# Nanobody design against a Gluconobacter UPF0033 domain-containing protein

Target, the UPF0033 domain-containing protein from Gluconobacter (possibly one domain of it): MTKNDINVLDVRHLICPMTTVHVRLRLDNMTSGEVINILVKGEEPRRNVASSIRSLGHEILETSGTSEAAEDYCFRVVKA

Starting nanobody, numbered sequentially along the chain: EVQLVESGGGLVQAGGSLRLSCVASGISASLNVMAWYRQPPGNERDWVATIVNKGTYDADSVKGRFTVSRDNAKNTLYLQMNSLEPEDTATYYCWDIPRRIWGQGTLVTVSS

Predicted complex (target, then binder):
Amino acid sequence: MTKNDINVLDVRHLICPMTTVHVRLRLDNMTSGEVINILVKGEEPRRNVASSIRSLGHEILETSGTSEAAEDYCFRVVKA
Amino acid sequence: EVQLVESGGGLVQAGGSLRLSCVASGISASLNVMAWYRQPPGNERDWVATIVNKGTYDADSVKGRFTVSRDNAKNTLYLQMNSLEPEDTATYYCWDIPRRIWGQGTLVTVSS
């Protein structure tokens, strides 16, 4: 069975501000309507990346409600 | 090697329910960042829902009808599907996002 490729950007190994820099660069090279999953590690990159994506006007899905302070987080982002 | 195996698919009447399982085997890390996708016959694979730690987010088309859960003791991810519609007919796949590993799929057919 052929599997579909799914866009994933893994920035768990980066430290701010490089996390947001890489995220913005990837999104700049995408076309409107394309979807990407973005993996981040830590609460500070989680907040900074999500804020940056929203300020750029893209759609973003993230977990809501109570979450553990887990090491990994994942956003689903639709390029505006 | 980590492998994902889906099960629980089958034929169900519209309005019915099914619970899909995705069992991870091999030397496993946690199933903390996982997704369910589905591929309707003759169509592209569509996103259904994502679980991140103890939270989830899902596609509008399944919101309120499907619930993702996880049992870490059994290395199993679940998809509870309620109020099924014929448009939910598809092969369902679990996906380990960080490892980029897909399961083999389980077919769900919803008859009217």
């Amino acid at each position: 069975m052929t599997k579909n490729d799914i866009n994933v950007l893994d920035v768990r190994h980066l430290i701010c501000p490089m996390t947001t820099v890489h995220v913005r660069l990837r999104l700049d090279n995408m076309t409107s309507g394309e979807v990407i999953n973005i993996l981040v590690k830590g609460e500070e990159p989680r907040r900074n990346v999500a804020s940056s994506i929203r300020s750029l006007g893209h759609e973003i899905l993230e977990t809501s409600g109570t979450s553990e302070a887990a090491e990994d987080y994942c956003f689903r982002v639709v390029k505006a | 090697e980590v492998q994902l195996v889906e099960s629980g698919g089958g034929l169900v009447q519209a309005g019915g329910s099914l619970r899909l399982s995705c069992v991870a085997s091999g030397i496993s890390a946690s199933l903390n960042v996982m997704a369910w996708y589905r591929q309707p016959p003759g169509n592209e694979r569509d996103w259904v829902a994502t679980i991140v730690n103890k939270g989830t987010y899902d596609a509008d088309s399944v919101k309120g009808r499907f619930t993702v859960s996880r049992d870490n003791a059994k290395n199993t991810l679940y998809l509870q599907m309620n109020s099924l519609e014929p448009e939910d007919t598809a092969t369902y796949y679990c996906w380990d996002i960080p490892r980029r590993i897909w399961g083999q799929g389980t077919l769900v057919t919803v008859s009217s």

All structures and binding outcomes here come from computer predictions, and none has been measured.

## Step 1: V33I + W95L

The binder's Val33, in CDR1, rests against the target's Cys74, while Trp95 in CDR3 covers the target's Ile6 and Val8. What happens when the first grows and the second shrinks?

Result: Predicted binding is improved, and this design becomes the current lead. Ile33 keeps Cys74 and also reaches Leu39 and Asp72, while Leu95 touches only Ile6. The extra carbon of isoleucine may fill space against the target's strands, but the two changes come together, so neither can take the credit alone.

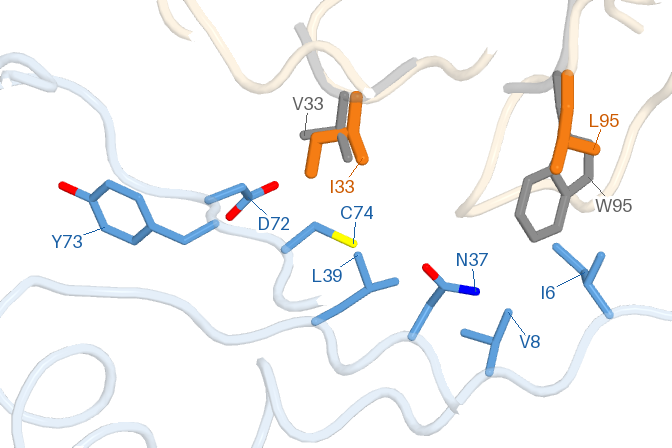
V33I + W95L near the target's Ile6, Val8, Leu39, Asp72 and Cys74, with old side chains in gray, new ones in orange and target residues in blue. Each close-up shows one of several predicted models, with close polar atoms joined by dashes; only those that persist from model to model count as bonds in the text.

## Step 2: R100S

Arg100 in the binder's CDR3 lies against the target's Val8 and hydrogen-bonds to its backbone. How does a small polar serine fare here?

Result: Predicted binding is sharply reduced, and the variant cannot be placed reliably on the target. Serine is probably too short to stand in for arginine's long side chain.

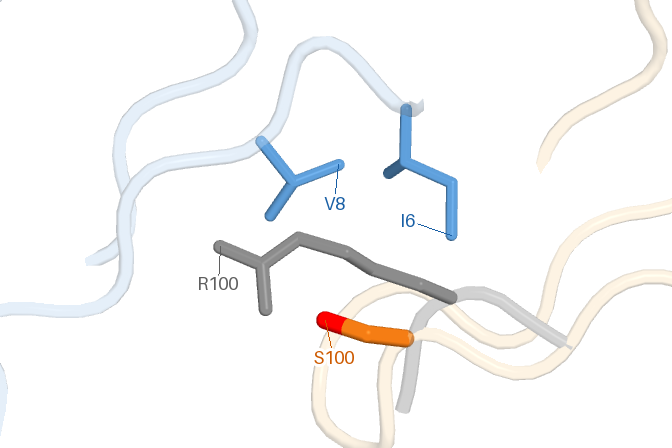
R100S beside the target's Ile6 and Val8.

## Step 3: I33Y

The binder's Ile33 sits among the target's Leu39, Asp72 and Cys74. What does an aromatic ring do in this spot?

Result: The change greatly reduces predicted binding and leaves the docking uncertain. Since valine and isoleucine both fit, tyrosine is likely too bulky for the space.

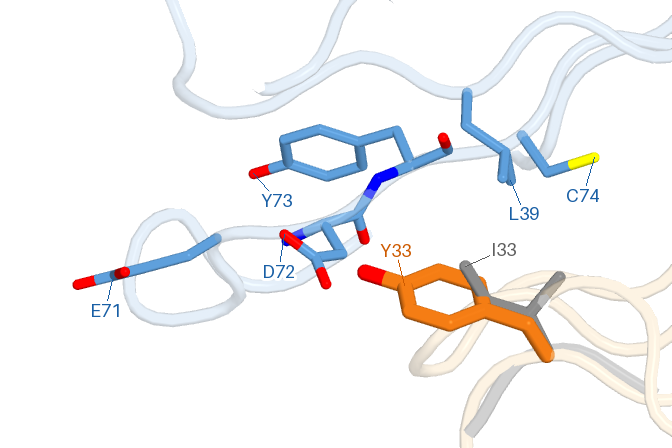
I33Y, overlaid on the earlier design's pose, with the target's Leu39, Asp72 and Cys74.

## Step 4: N53E + T56I

In the binder's CDR2, Asn53 hydrogen-bonds to the backbone of the target's Asp72, and Thr56 grazes the target's Thr63. What follows from making one acidic and the other hydrophobic?

Result: Predicted binding is much reduced, with no dependable model of the complex. Glutamate may be repelled by the target's Glu71 and Asp72, although the isoleucine could also be responsible.

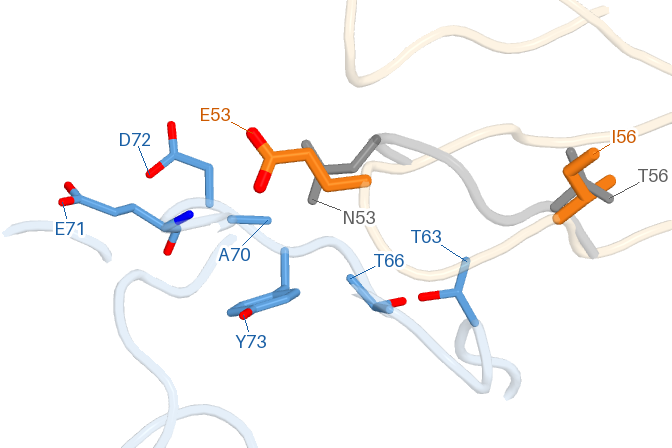
N53E + T56I on the earlier design's pose, near the target's Thr63, Glu71 and Asp72.

## Step 5: R100F

The binder's Arg100 offers the target's Val8 both a nonpolar stem and a hydrogen bond. How does phenylalanine, large and wholly nonpolar, compare?

Result: A steep reduction in predicted binding follows, and no trustworthy arrangement emerges. Bulk alone seems insufficient, perhaps because a rigid ring has neither arginine's flexibility nor its charge.

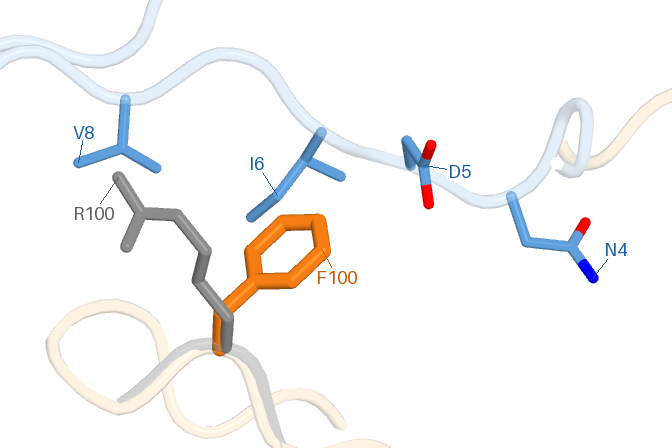
R100F superimposed on the earlier design's pose, with the target's Asn4, Asp5, Ile6 and Val8.

## Step 6: L95I + R100K

The binder's Leu95 touches the target's Ile6, and Arg100 engages Val8 and its backbone. What if each is exchanged for a close chemical relative?

Result: Predicted binding is essentially unchanged, so the current lead stays. Ile95 still meets Ile6, and Lys100 still lies against Val8, though without the hydrogen bond. This suggests that a long, flexible, positive side chain matters more at position 100 than that particular bond.

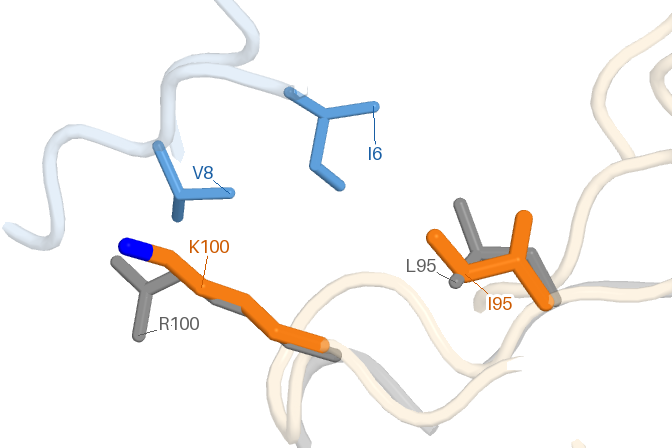
L95I + R100K next to the target's Ile6 and Val8.

## Step 7: T56S

The binder's Thr56 only brushes the target's Thr63. What is the effect of removing its methyl group while keeping the hydroxyl?

Result: The change leaves predicted binding about the same and is not carried forward. Ser56 makes similarly faint contact with Thr63, so the methyl appears to contribute little.

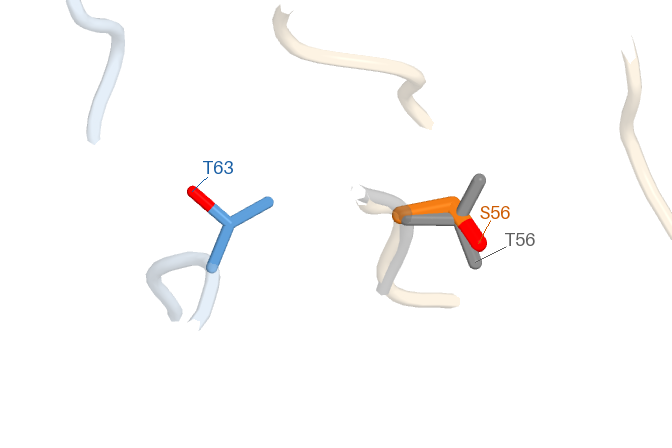
T56S alongside the target's Thr63.

## Step 8: Y57W

Tyr57 in the binder's CDR2 spreads across the target's Leu61, Glu62, Thr63 and Arg76, and hydrogen-bonds to the backbone of Cys74. How does the larger ring system of tryptophan behave?

Result: Predicted binding is heavily reduced. Trp57 engages only Thr63, touching it and hydrogen-bonding to its backbone, while the binder's Val52 loses Thr63 and Cys74. The wider ring probably cannot settle where tyrosine does and disturbs the loop around it.

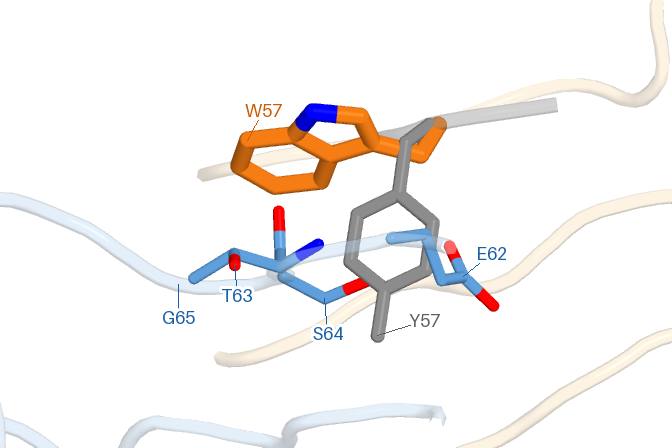
Y57W, with the old binder laid onto the new pose, near the target's Glu62, Thr63, Ser64 and Gly65.

## Step 9: P98Y

Pro98 in the binder's CDR3 leans on the target's Leu39. What comes of putting tyrosine in its place?

Result: Predicted binding ends up greatly reduced. Tyr98 keeps Leu39 and adds the target's Asp10, and the binder's Arg100 gains a hydrogen bond to the Ile6 backbone. However, Ile33 loses the target's Asp72, and Val52 loses Thr63. These mixed effects do not clearly explain so large a drop; proline's rigidity may help shape the loop.

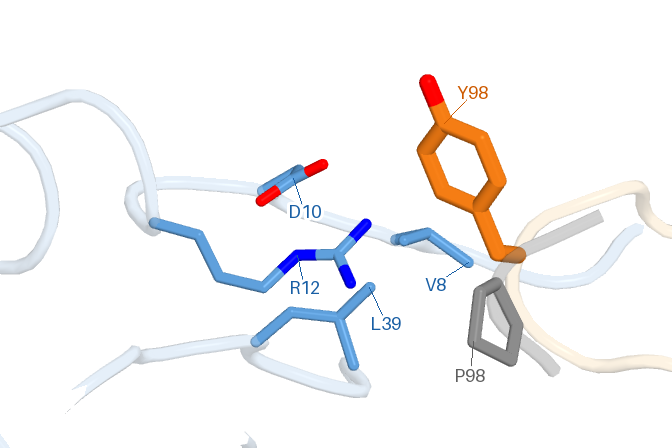
P98Y among the target's Val8, Asp10, Arg12 and Leu39.

## Step 10: N53V + G55D

The binder's Asn53 bonds to the backbone of the target's Asp72, and Gly55 has only a glancing contact with Thr63. How does CDR2 respond to a branched residue at the first site and an acid at the second?

Result: The pair strongly reduces predicted binding, and the nanobody's placement becomes unreliable. Aspartate may restrict a turn that needs glycine's freedom, or valine may remove a hydrogen bond without offering anything in return. The two effects cannot be separated.

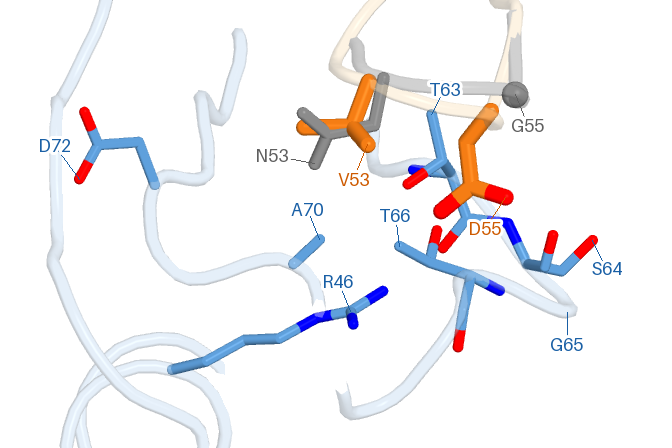
N53V + G55D mapped onto the earlier design's pose, with the target's Thr63, Ser64, Gly65 and Asp72.

## Step 11: Y57I

The binder's Tyr57 spans the target's Leu61, Glu62, Thr63 and Arg76 and bonds to the Cys74 backbone. What does a shorter, aliphatic side chain do here?

Result: Predicted binding is reduced. Ile57 retains Leu61, Glu62 and Thr63 but loses Arg76 and the hydrogen bond. Tyrosine's reach and hydroxyl therefore seem to add something that hydrophobic contact alone does not supply.

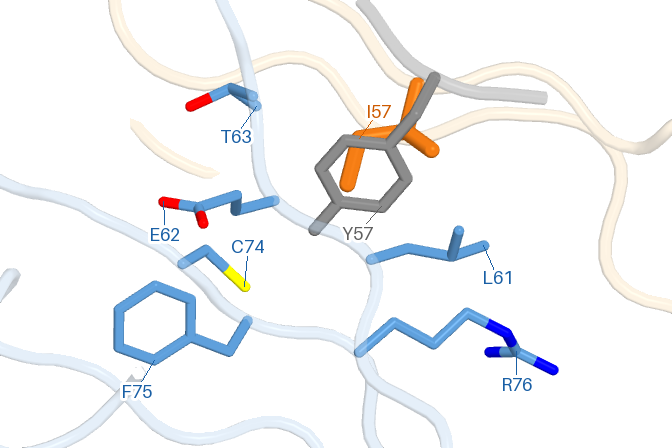
Y57I with the target's Leu61, Glu62, Thr63, Cys74 and Arg76.

## Step 12: V52P

Val52 in the binder's CDR2 nestles against the target's Thr63, Tyr73 and Cys74. What happens with proline, similar in size but more constrained?

Result: There is a large reduction in predicted binding. The nanobody shifts, leaving Pro52 against the target's Ala70. The binder's Thr50 picks up Ser64 and Cys74, and Trp47 trades Leu61 for Glu62, but Ile33 loses Cys74 and Asn53 loses its bond to Asp72. Proline likely reshapes the loop and gives up valine's close fit.

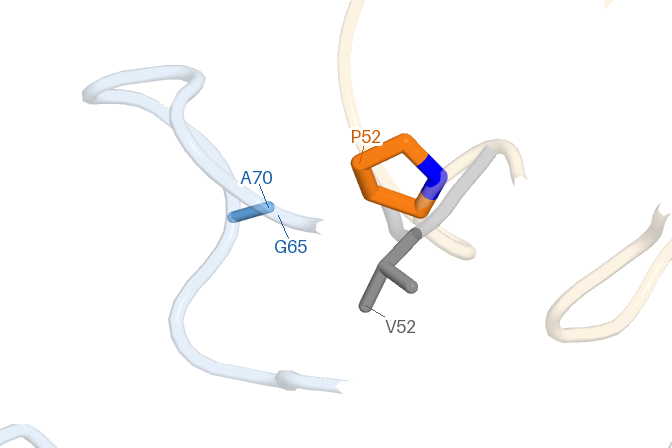
V52P, with the old binder superimposed on the new pose, beside the target's Gly65 and Ala70.

## Step 13: R100L

The binder's Arg100 contacts the side chain and backbone of the target's Val8. How does leucine, aliphatic and uncharged, perform?

Result: Predicted binding is severely reduced. The nanobody docks differently, with Leu100 against the target's Ile6 and Arg76. Taken with serine, phenylalanine and lysine, this points to a need for length and positive charge, although no salt bridge appears to explain the charge preference.

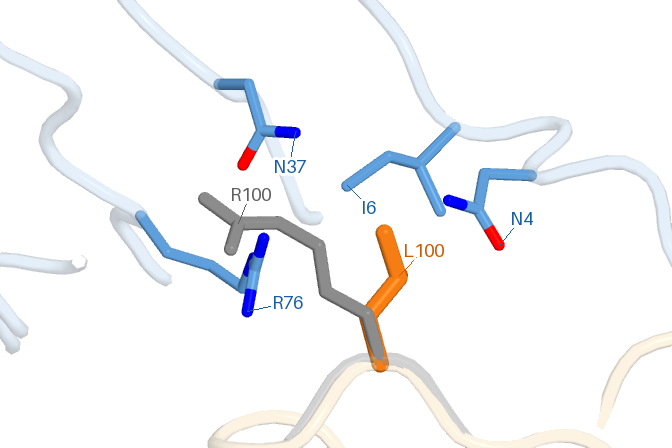
L100 replacing Arg100, with the old binder laid onto the new pose, near the target's Asn4, Ile6, Asn37 and Arg76.

## Step 14: V52A

The binder's Val52 fills the space by the target's Thr63, Tyr73 and Cys74. What does trimming it to alanine do?

Result: Trimming it reduces predicted binding substantially, and the complex can no longer be modelled with confidence. Alanine probably leaves a gap. Together with the proline result, this suggests that valine's branched shape matters.

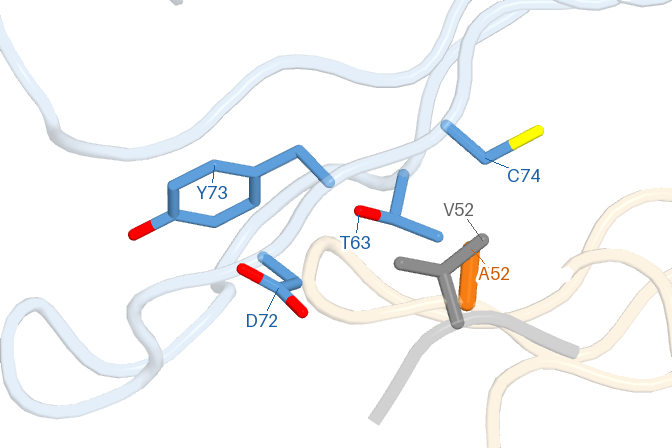
V52A overlaid on the earlier design's pose, with the target's Thr63, Asp72, Tyr73 and Cys74.

## Step 15: I33V + Y57H

The binder's Ile33 touches the target's Leu39, Asp72 and Cys74, while Tyr57 covers Leu61, Glu62, Thr63 and Arg76 and bonds to the Cys74 backbone. What if both become smaller?

Result: Predicted binding is reduced, and the nanobody slides on the target. Val33 keeps only Leu39, and His57 meets Glu62 and Ser64. The binder's Val52 swaps Tyr73 for Asp72, Ile97 swaps Cys74 for Val8, and Asn53 loses its hydrogen bond. Shorter side chains may loosen the hold around Cys74, but the share of each change is unknown.

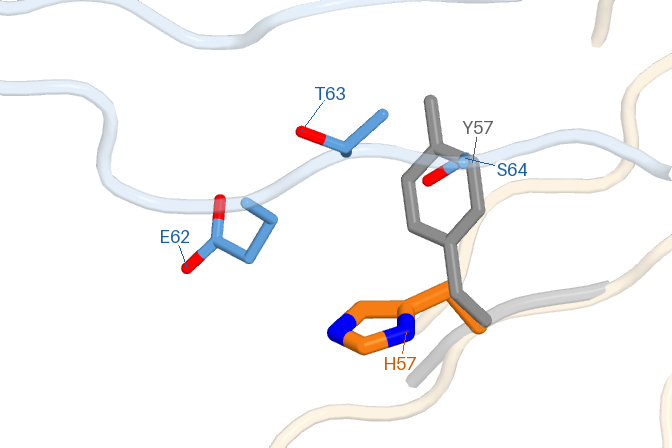
Y57H, with the old binder placed on the new pose, next to the target's Glu62, Thr63 and Ser64.

## Step 16: N53Y

The binder's Asn53 hydrogen-bonds to the backbone of the target's Asp72. What does tyrosine do at this position?

Result: Predicted binding is improved, making this the current lead. Tyr53 gives up the Asp72 bond and lies against Glu71, in a target loop. The binder's Tyr57 gains a hydrogen bond to the Arg76 backbone, although it loses Thr63, and Val52 loses Thr63 and Cys74. A broad, uncharged ring may suit the surface of Glu71 and let CDR2 settle differently. Asparagine's bond is evidently replaceable, so its loss alone is unlikely to explain steps 4 and 10.

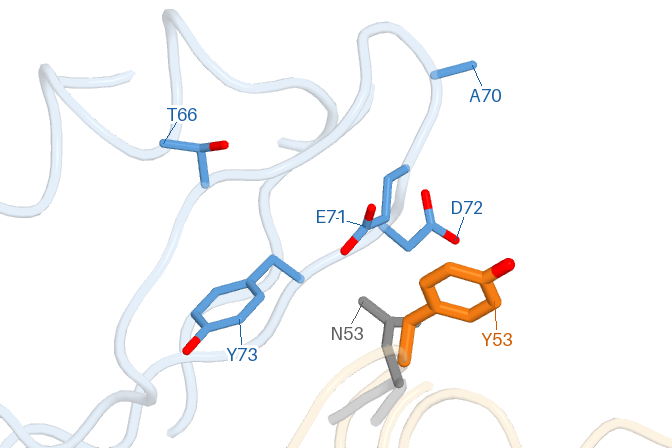
N53Y near the target's Ala70, Glu71, Asp72 and Tyr73.

## The best design

The best design carries V33I + W95L + N53Y. Its predicted binding is greatly improved over the start, and its interface is modelled with confidence.

Final sequence: EVQLVESGGGLVQAGGSLRLSCVASGISASLNIMAWYRQPPGNERDWVATIVYKGTYDADSVKGRFTVSRDNAKNTLYLQMNSLEPEDTATYYCLDIPRRIWGQGTLVTVSS

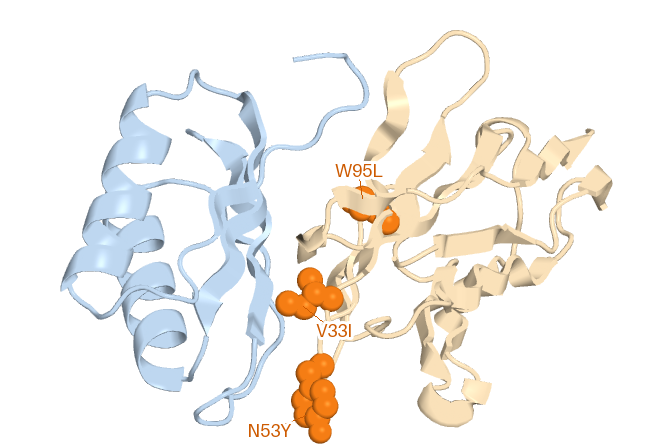
The whole final complex, with the target in pale blue, the binder in pale orange and side chains that differ from the start as orange spheres.

## What does this target want from a binder?

The predictions favor compact hydrophobic side chains against the target's strands around Leu39, Tyr73 and Cys74, supplied by the binder's Ile33, Val52, Ile97 and Pro98. Tyrosine is preferred at binder position 57, where it covers Leu61, Glu62 and Arg76 and bonds to the target's backbone, and at 53, against Glu71. Position 100 calls for a long, positive side chain beside the target's Val8. Leucine at 95 covers Ile6, and isoleucine appears acceptable too.

Framework residues also take part, though none is varied: Tyr37 hydrogen-bonds to the target's Arg76, Trp47 meets Leu61 and Arg76, Trp102 touches Ile6, and Glu44 and Arg45 reach Lys3 and Asn4.

The predictions disfavor tyrosine at binder positions 33 and 98, alanine or proline at 52, tryptophan or isoleucine at 57, and serine, phenylalanine or leucine at 100. Histidine at 57 and acidic residues in CDR2 also look unpromising, but each appears only alongside another change.